User: The target is a DUF2171 domain-containing protein from a Chloroflexota bacterium.

Target sequence: MTDAPNEHAPEARADGSPRVGATLAGAGGRRIGRVDAVFADYLLVRTAGLLPVDLYVPRVEVAGEGDRLAVEIGPDEAYARWHRPLKRAPHD

Starting nanobody, numbered sequentially along the chain: QVQLVESGGGLVQPGRSLRLSCAASGYVFNINSRAWYRQAPGKQRELVASIWPLGTINYADSVKGRFTISRDNGKNTVYLQMNSLKPEDTAVYYCNVLFTSYWGQGTQVTVSS

Predicted complex (target, then binder):
Amino acid sequence: MTDAPNEHAPEARADGSPRVGATLAGAGGRRIGRVDAVFADYLLVRTAGLLPVDLYVPRVEVAGEGDRLAVEIGPDEAYARWHRPLKRAPHD
Amino acid sequence: QVQLVESGGGLVQPGRSLRLSCAASGYVFNINSRAWYRQAPGKQRELVASIWPLGTINYADSVKGRFTISRDNGKNTVYLQMNSLKPEDTAVYYCNVLFTSYWGQGTQVTVSS
Repeated sequence: MTDAPNEHAPEARADGSPRVGATLAGAGGRRIGRVDAVFADYLLVRTAGLLPVDLYVPRVEVAGEGDRLAVEIGPDEAYARWHRPLKRAPHD
Repeated sequence: QVQLVESGGGLVQPGRSLRLSCAASGYVFNINSRAWYRQAPGKQRELVASIWPLGTINYADSVKGRFTISRDNGKNTVYLQMNSLKPEDTAVYYCNVLFTSYWGQGTQVTVSS
């Protein structure tokens, strides 16, 4: 048994944890933002654009691993669900 | 570590059906997202169907209307119901935790008269 059907094994992270600095993609491949911090239950994601905000993204709703991360909702819905103005990430 | 075990493959005649299962054990934070891929000899592996944590489902154009992905969260199991099978569906079918390096060993599906 192999991780892939060809002669090359895919590169894997030890536990597949999201990586700080990874881009979070959303519906239709649209960019949500960049991961600023990884916590036990959520990712802190900073949105792109002229007025960046911080989103509290539940880890269980994130597909992927390492640098390849996605959620199934788009940027507007992500803001509506995950923007929490009282929780800010002071650091990267 | 997570393990994915596919089952339900076999040899069937065109027009018949098969149901594949992908049972997961162990832990990964995104276990609720799964995909089925397939690979025929000499061809690139292709996405067949995926199911996302909130329930969004995608299918390859070649299987829309014939295949149905579903999930039983109580059993950590994802299914692929394959109806109206055609010879071009012949492939090894792989289960994957969506967008990750976690793969099952594969199960062979052969559609032949």

All structures and changes in binding here come from prediction, not measurement. What does Ser33Gln in the nanobody's CDR1 do?

Expert: Ser33Gln makes a far poorer predicted binder than the starting design. The serine only grazes target Ala63, and with glutamine the complex cannot be modelled reliably. The longer side chain may be hard to accommodate, but there are no dependable contacts to confirm that.

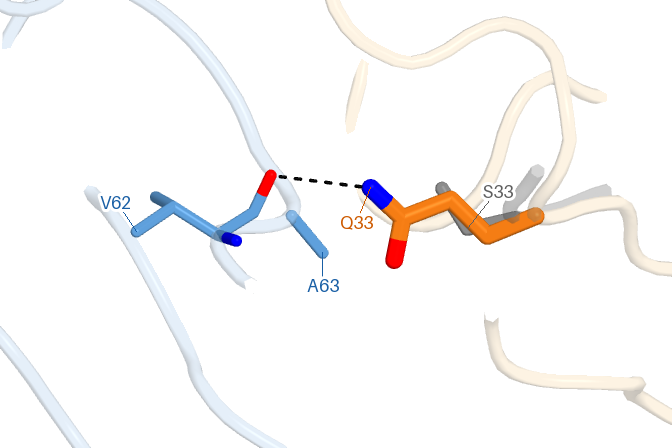
Ser33Gln near target Val62 and Ala63, with the old side chain gray, the new one orange and target residues blue. The close-ups each come from a single predicted structure, whose polar contacts are dashed; only those that persist from model to model count as bonds in the text.

User: What about Trp52Val with Pro53Asn in CDR2?

Expert: This pair is expected to reduce affinity greatly. In the starting design, Trp52 lies against target Ala63, Ala70, Val71 and Glu72, while Pro53 meets target Glu61. The variant has no trustworthy placement. Valine probably cannot cover the surface that the broad indole ring does, though the proline substitution may also contribute.

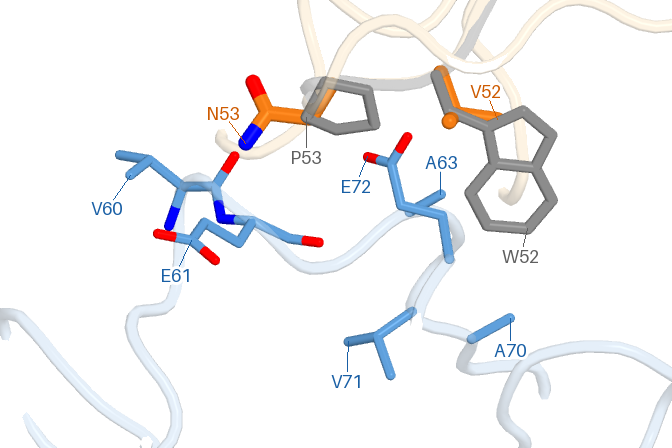
Trp52Val and Pro53Asn overlaid on the earlier pose, near target Glu61, Ala63, Ala70, Val71 and Glu72.

User: How does Tyr102Phe in CDR3 fare?

Expert: It is predicted to bind more tightly and becomes the running best. Tyrosine only skims the target's Arg13 to Gly16 loop and Glu65, whereas phenylalanine settles against Ala14, Asp15 and Gly16. Binder Phe29 also gains contact with target Ser17. Removing the hydroxyl plausibly lets the ring lie closer without burying a polar group.

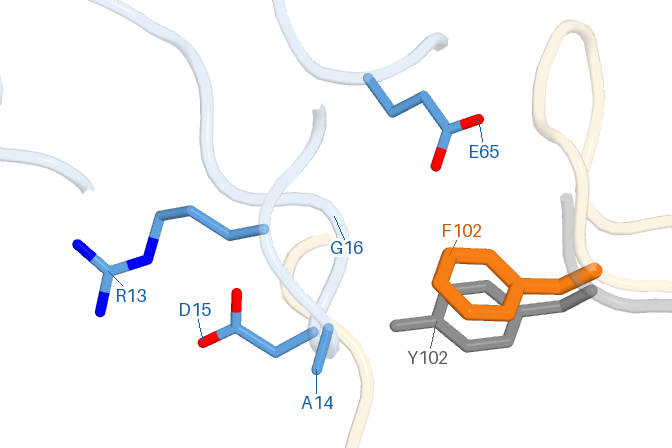
Tyr102Phe beside target Arg13, Ala14, Asp15, Gly16 and Glu65.

User: On that background, what do Tyr27Arg and Thr100His do?

Expert: Together they are far inferior by the score. In CDR1, Tyr27 rests on target Asp15, but arginine finds no lasting partner despite its complementary charge. In CDR3, His100 keeps contact with target Glu65 and hydrogen bonds to it, but gives up threonine's contact with Gly64.

Binder Phe99 gains contact with target Arg68. However, binder Phe29 loses its backbone hydrogen bond to target Asp15 and its contact with Ser17, and binder Phe102 leaves target Gly16. A loosened hold on that loop may explain the result, though neither substitution is isolated.

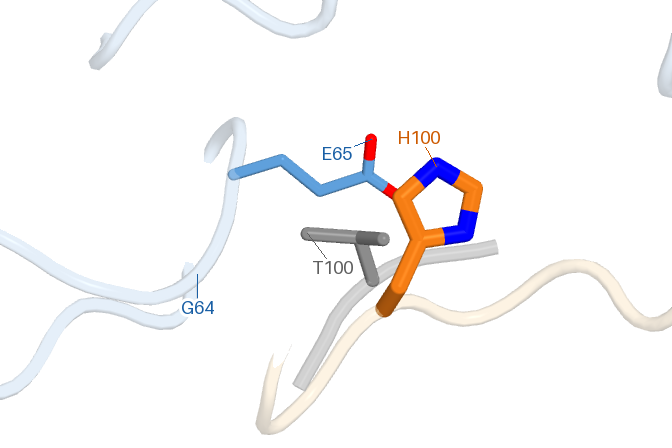
Thr100His beside target Gly64 and Glu65.

User: What does Ser33Gln do with Phe102 in place?

Expert: It is predicted to bind more weakly than the running best. Where serine barely reaches target Ala63, glutamine packs against it and hydrogen bonds to the Val62 backbone. The backbone of binder Phe29 gains a hydrogen bond to target Arg59, while binder Thr56 loses its packing against target Glu72. These mostly added contacts do not readily explain the decline.

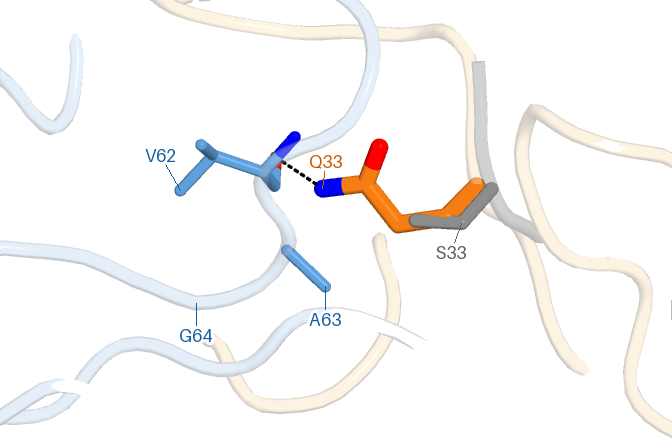
Ser33Gln beside target Val62, Ala63 and Gly64.

User: And Leu98Pro combined with Phe102Tyr?

Expert: The combination is a much poorer predicted binder. In the running best, the backbone of CDR3 Leu98 hydrogen bonds to that of target Gly64, and Phe102 covers target Ala14 to Gly16. No reliable complex emerges for the variant. Proline lacks an amide hydrogen and restricts the backbone, so it could disrupt that pairing, while Tyr102 undoes an earlier gain.

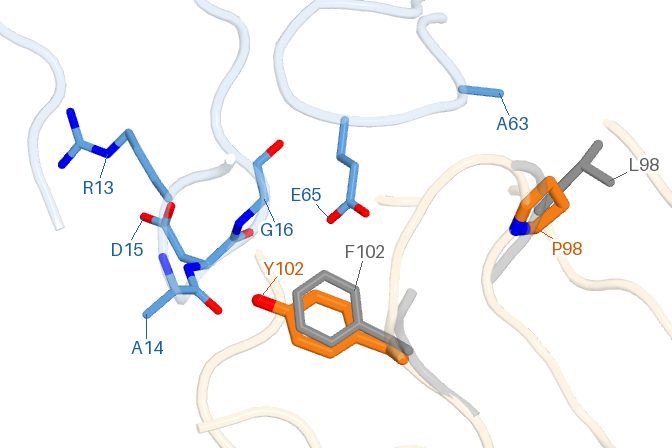
Leu98Pro and Phe102Tyr overlaid on the earlier pose, near target Arg13 to Gly16, Ala63 and Glu65.

User: What happens with Pro53Ala and Phe99Leu?

Expert: They are expected to enhance affinity, and both join Phe102 in the running best. Pro53 contacts target Val60 and Glu61; alanine keeps the Glu61 contact and adds a backbone hydrogen bond to Glu72. In CDR3, Phe99 rests on target Ala70, whereas leucine only brushes that area, and binder Leu98 gains contact with target Ala63. Freeing a backbone amide at position 53 could suit the glutamate, but the credit cannot be divided between the substitutions.

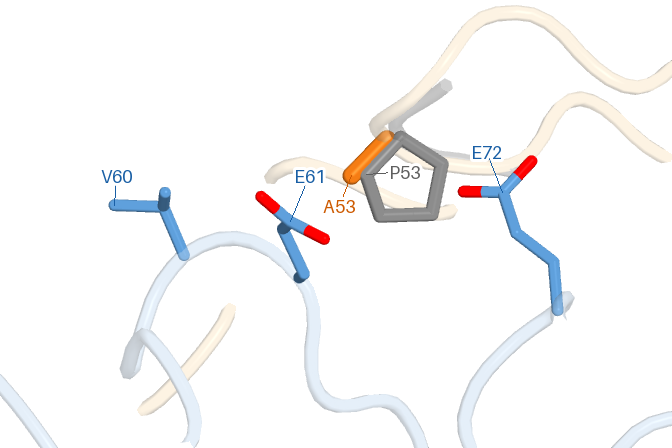
Pro53Ala beside target Val60, Glu61 and Glu72.

User: How about Phe29Leu in CDR1?

Expert: Predicted binding is weaker with Phe29Leu. Phenylalanine spans target Gly16, Ser17, Pro18, Arg59 and Val62, and its backbone hydrogen bonds to that of Asp15. Leucine makes only glancing contacts there. It is still hydrophobic, but apparently lacks the reach and flat face needed to bridge this patch.

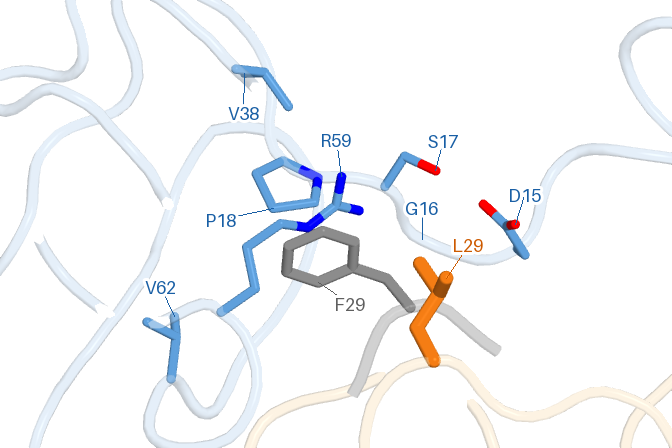
Phe29Leu among target Asp15 to Pro18, Val38, Arg59 and Val62.

User: What about Tyr27Glu with Ser33Trp?

Expert: By the score, this variant is far inferior to the running best. Beforehand, Tyr27 contacts target Asp15 and Ser33 sits at the edge of target Ala63; afterwards, the nanobody's position is uncertain. Glutamate might repel the aspartate, and tryptophan might crowd the interface. Either or both could be responsible.

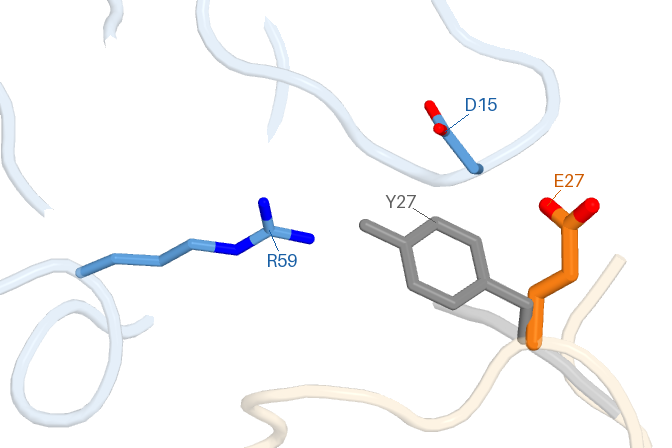
Tyr27Glu overlaid on the earlier pose, near target Asp15 and Arg59.

User: What does Gly55Ala do in CDR2?

Expert: It is expected to reduce affinity. Glycine hardly touches target Glu72, and alanine has no persistent target contact. The losses fall on its neighbours: binder Ala53 and Leu54 both lose backbone hydrogen bonds to target Glu72, and Ala53 also leaves Glu61. Glycine probably permits a loop shape that aims those amides at the target.

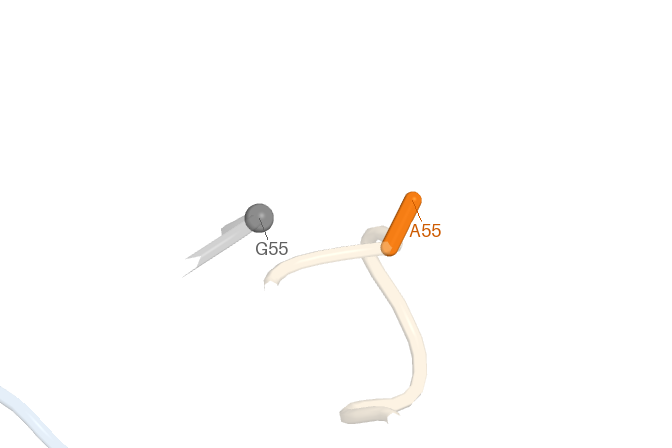
Gly55Ala, with no target residue close enough to be drawn.

User: And Ser33Asp?

Expert: Ser33Asp is predicted to bind much more weakly. Aspartate contacts target Ala63 more fully than serine does, and binder Leu54 picks up target Val60. Yet binder Ala53 and Leu54 again lose their backbone bonds to target Glu72, and Ala53 its contact with Glu61. An added negative charge near this acidic stretch may unsettle CDR2.

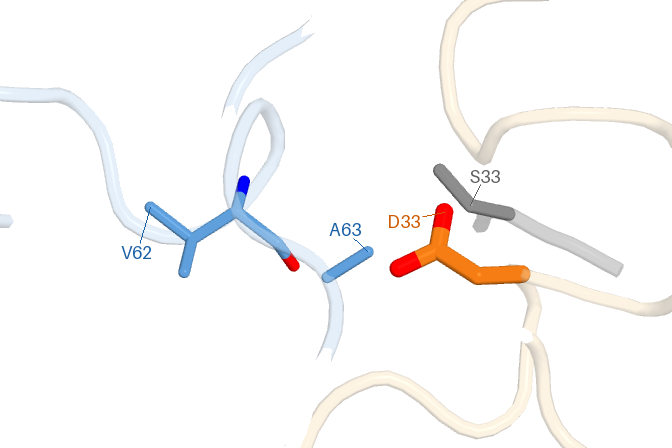
Ser33Asp beside target Val62 and Ala63.

User: How does Thr100Tyr compare with the running best?

Expert: It is a far poorer predicted binder. Threonine fits against target Gly64 and Glu65, while the tyrosine variant yields no convincing bound arrangement. CDR3 runs close to the target backbone here, so there may be too little room for an aromatic ring.

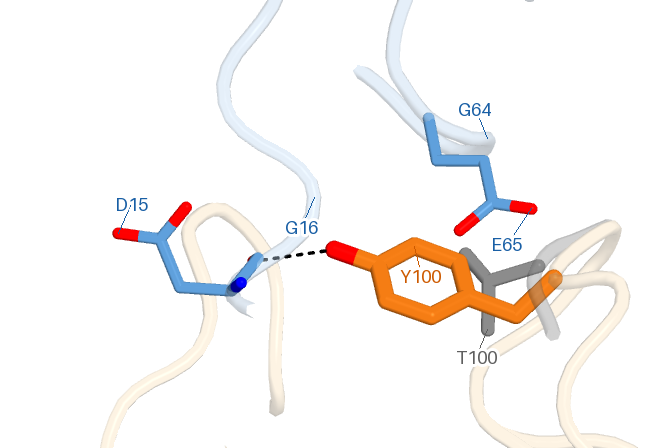
Thr100Tyr near target Asp15, Gly16, Gly64 and Glu65.

User: What about Leu99Thr next door?

Expert: A large reduction in affinity is expected. Leucine only lightly touches target Ala63, Gly64, Glu65 and Ala70, yet with threonine the nanobody cannot be placed with confidence. Such faint contacts do not explain the size of the effect. A polar, beta-branched residue may alter a loop that accommodates leucine or phenylalanine.

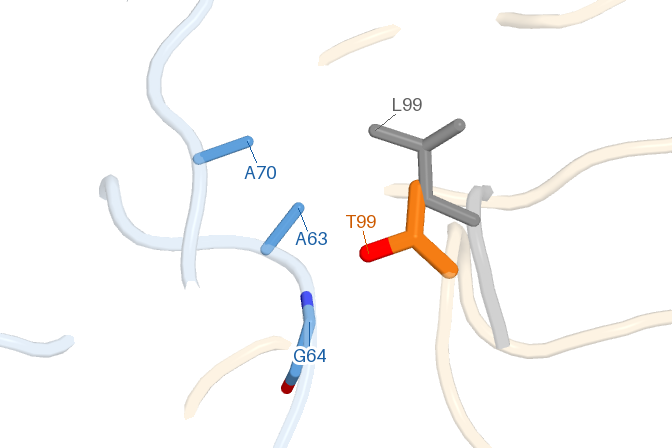
Leu99Thr near target Ala63, Gly64 and Ala70.

User: What comes of Leu54Tyr together with Thr100Pro?

Expert: That pair is greatly inferior by the score. Leu54 lies against target Glu61 and Glu72, bonding to the latter through its backbone, and Thr100 contacts target Gly64 and Glu65. The variant gives no dependable structure to compare. Tyrosine could be too bulky, or proline could distort CDR3, but their effects are not separated.

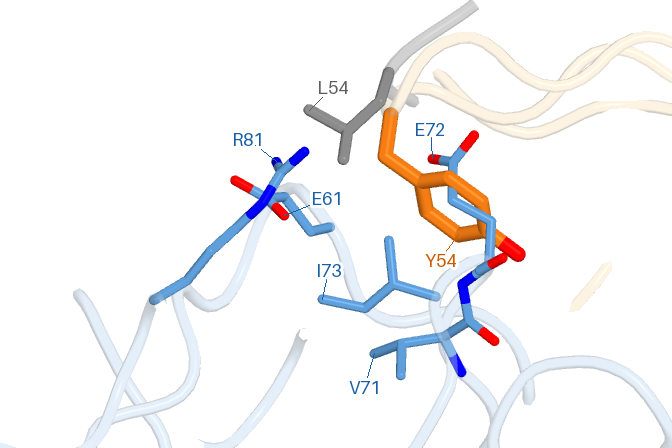
Leu54Tyr overlaid on the earlier pose, near target Glu61, Val71, Glu72, Ile73 and Arg81.

User: How does Phe29Lys fare?

Expert: Phe29Lys gives a better predicted binder and is carried into the running best. It gives up phenylalanine's backbone bond to target Asp15 and its packing on Gly16 to Pro18 and Val62. Lysine still contacts target Arg59, and now forms a salt bridge with Asp41 and a hydrogen bond to the Ala40 backbone. Binder Leu99 also settles against target Ala63. The long, charged side chain seems to replace the ring's contacts with polar ones, which leucine cannot offer.

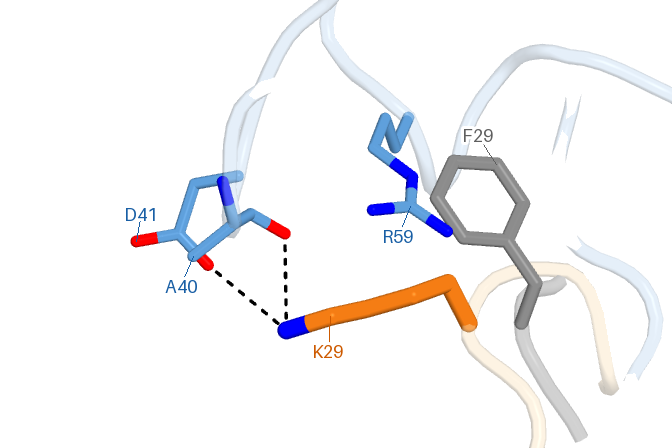
Phe29Lys with the old binder overlaid on the new pose, near target Ala40, Asp41 and Arg59.

User: What does Ser101Gly do in CDR3?

Expert: This variant is predicted to bind far more weakly. Serine hydrogen bonds to target Glu65 through both backbone and side chain, and glycine keeps only the backbone bond. Binder Gly55 gains a backbone bond to target Glu72, apparently without compensating. The missing hydroxyl, perhaps along with extra loop flexibility, is a likely cause.

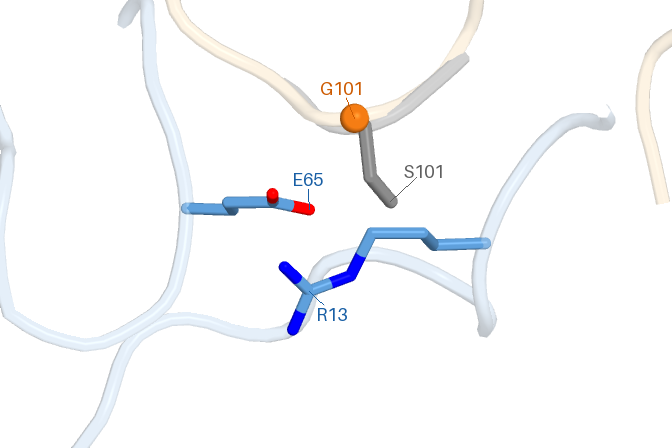
Ser101Gly with the old binder overlaid on the new pose, near target Arg13 and Glu65.

User: And Ser33Arg?

Expert: Ser33Arg is expected to reduce affinity sharply. Serine's marginal contact with target Ala63 gives way to a complex too uncertain to interpret. Since neutral glutamine, acidic aspartate and basic arginine all fall below serine, size may matter more here than charge.

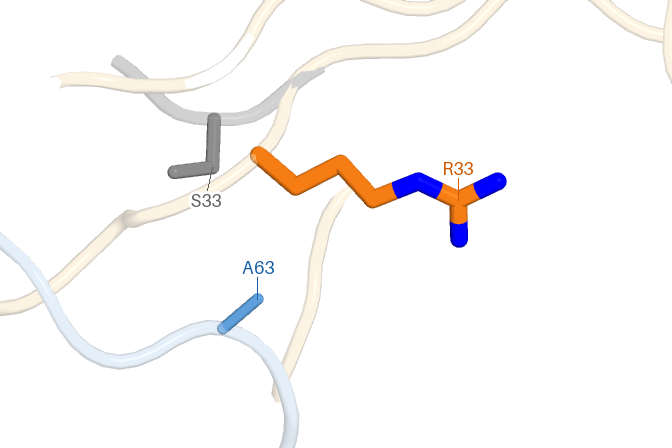
Ser33Arg overlaid on the earlier pose, near target Ala63.

User: Which design is best overall, and what does this target want from a binder?

Expert: The best carries Phe29Lys, Pro53Ala, Phe99Leu and Tyr102Phe. It is a far better predicted binder than the starting nanobody, and its interface is modelled with confidence.

Final sequence: QVQLVESGGGLVQPGRSLRLSCAASGYVKNINSRAWYRQAPGKQRELVASIWALGTINYADSVKGRFTISRDNGKNTVYLQMNSLKPEDTAVYYCNVLLTSFWGQGTQVTVSS

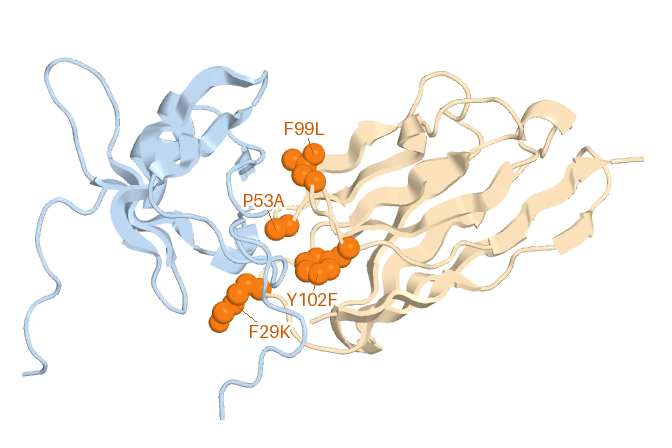
The whole final complex, with the target pale blue, the binder pale orange and side chains that differ from the start as orange spheres.

In CDR1, the predictions favor lysine at 29, reaching target Asp41 and the Ala40 backbone, and a small serine at 33. Binder Asn30, never varied, hydrogen bonds to the target backbone at Val62 and Gly64.

In CDR2, the favored design keeps the broad Trp52 ring over target Ala63 and Ala70 to Glu72. Binder Ala53, Leu54 and Thr56 surround target Glu72 with hydrogen bonds, an arrangement that Gly55 appears to support.

In CDR3, it pairs the Leu98 backbone with target Gly64 and sets hydrophobic Leu99 on target Ala63. It has compact Thr100 and the Ser101 hydroxyl at target Glu65, and phenylalanine rather than tyrosine at 102 against target Ala14 to Gly16. Binder Ala53 and Leu99 are supported as an improvement only jointly.

The predictions argue against larger residues at binder positions 33, 55 and 100, leucine at 29, threonine at 99 and glycine at 101. Charged residues at 27, valine at 52 and prolines in CDR3 also look unfavorable, though each appears only alongside another substitution.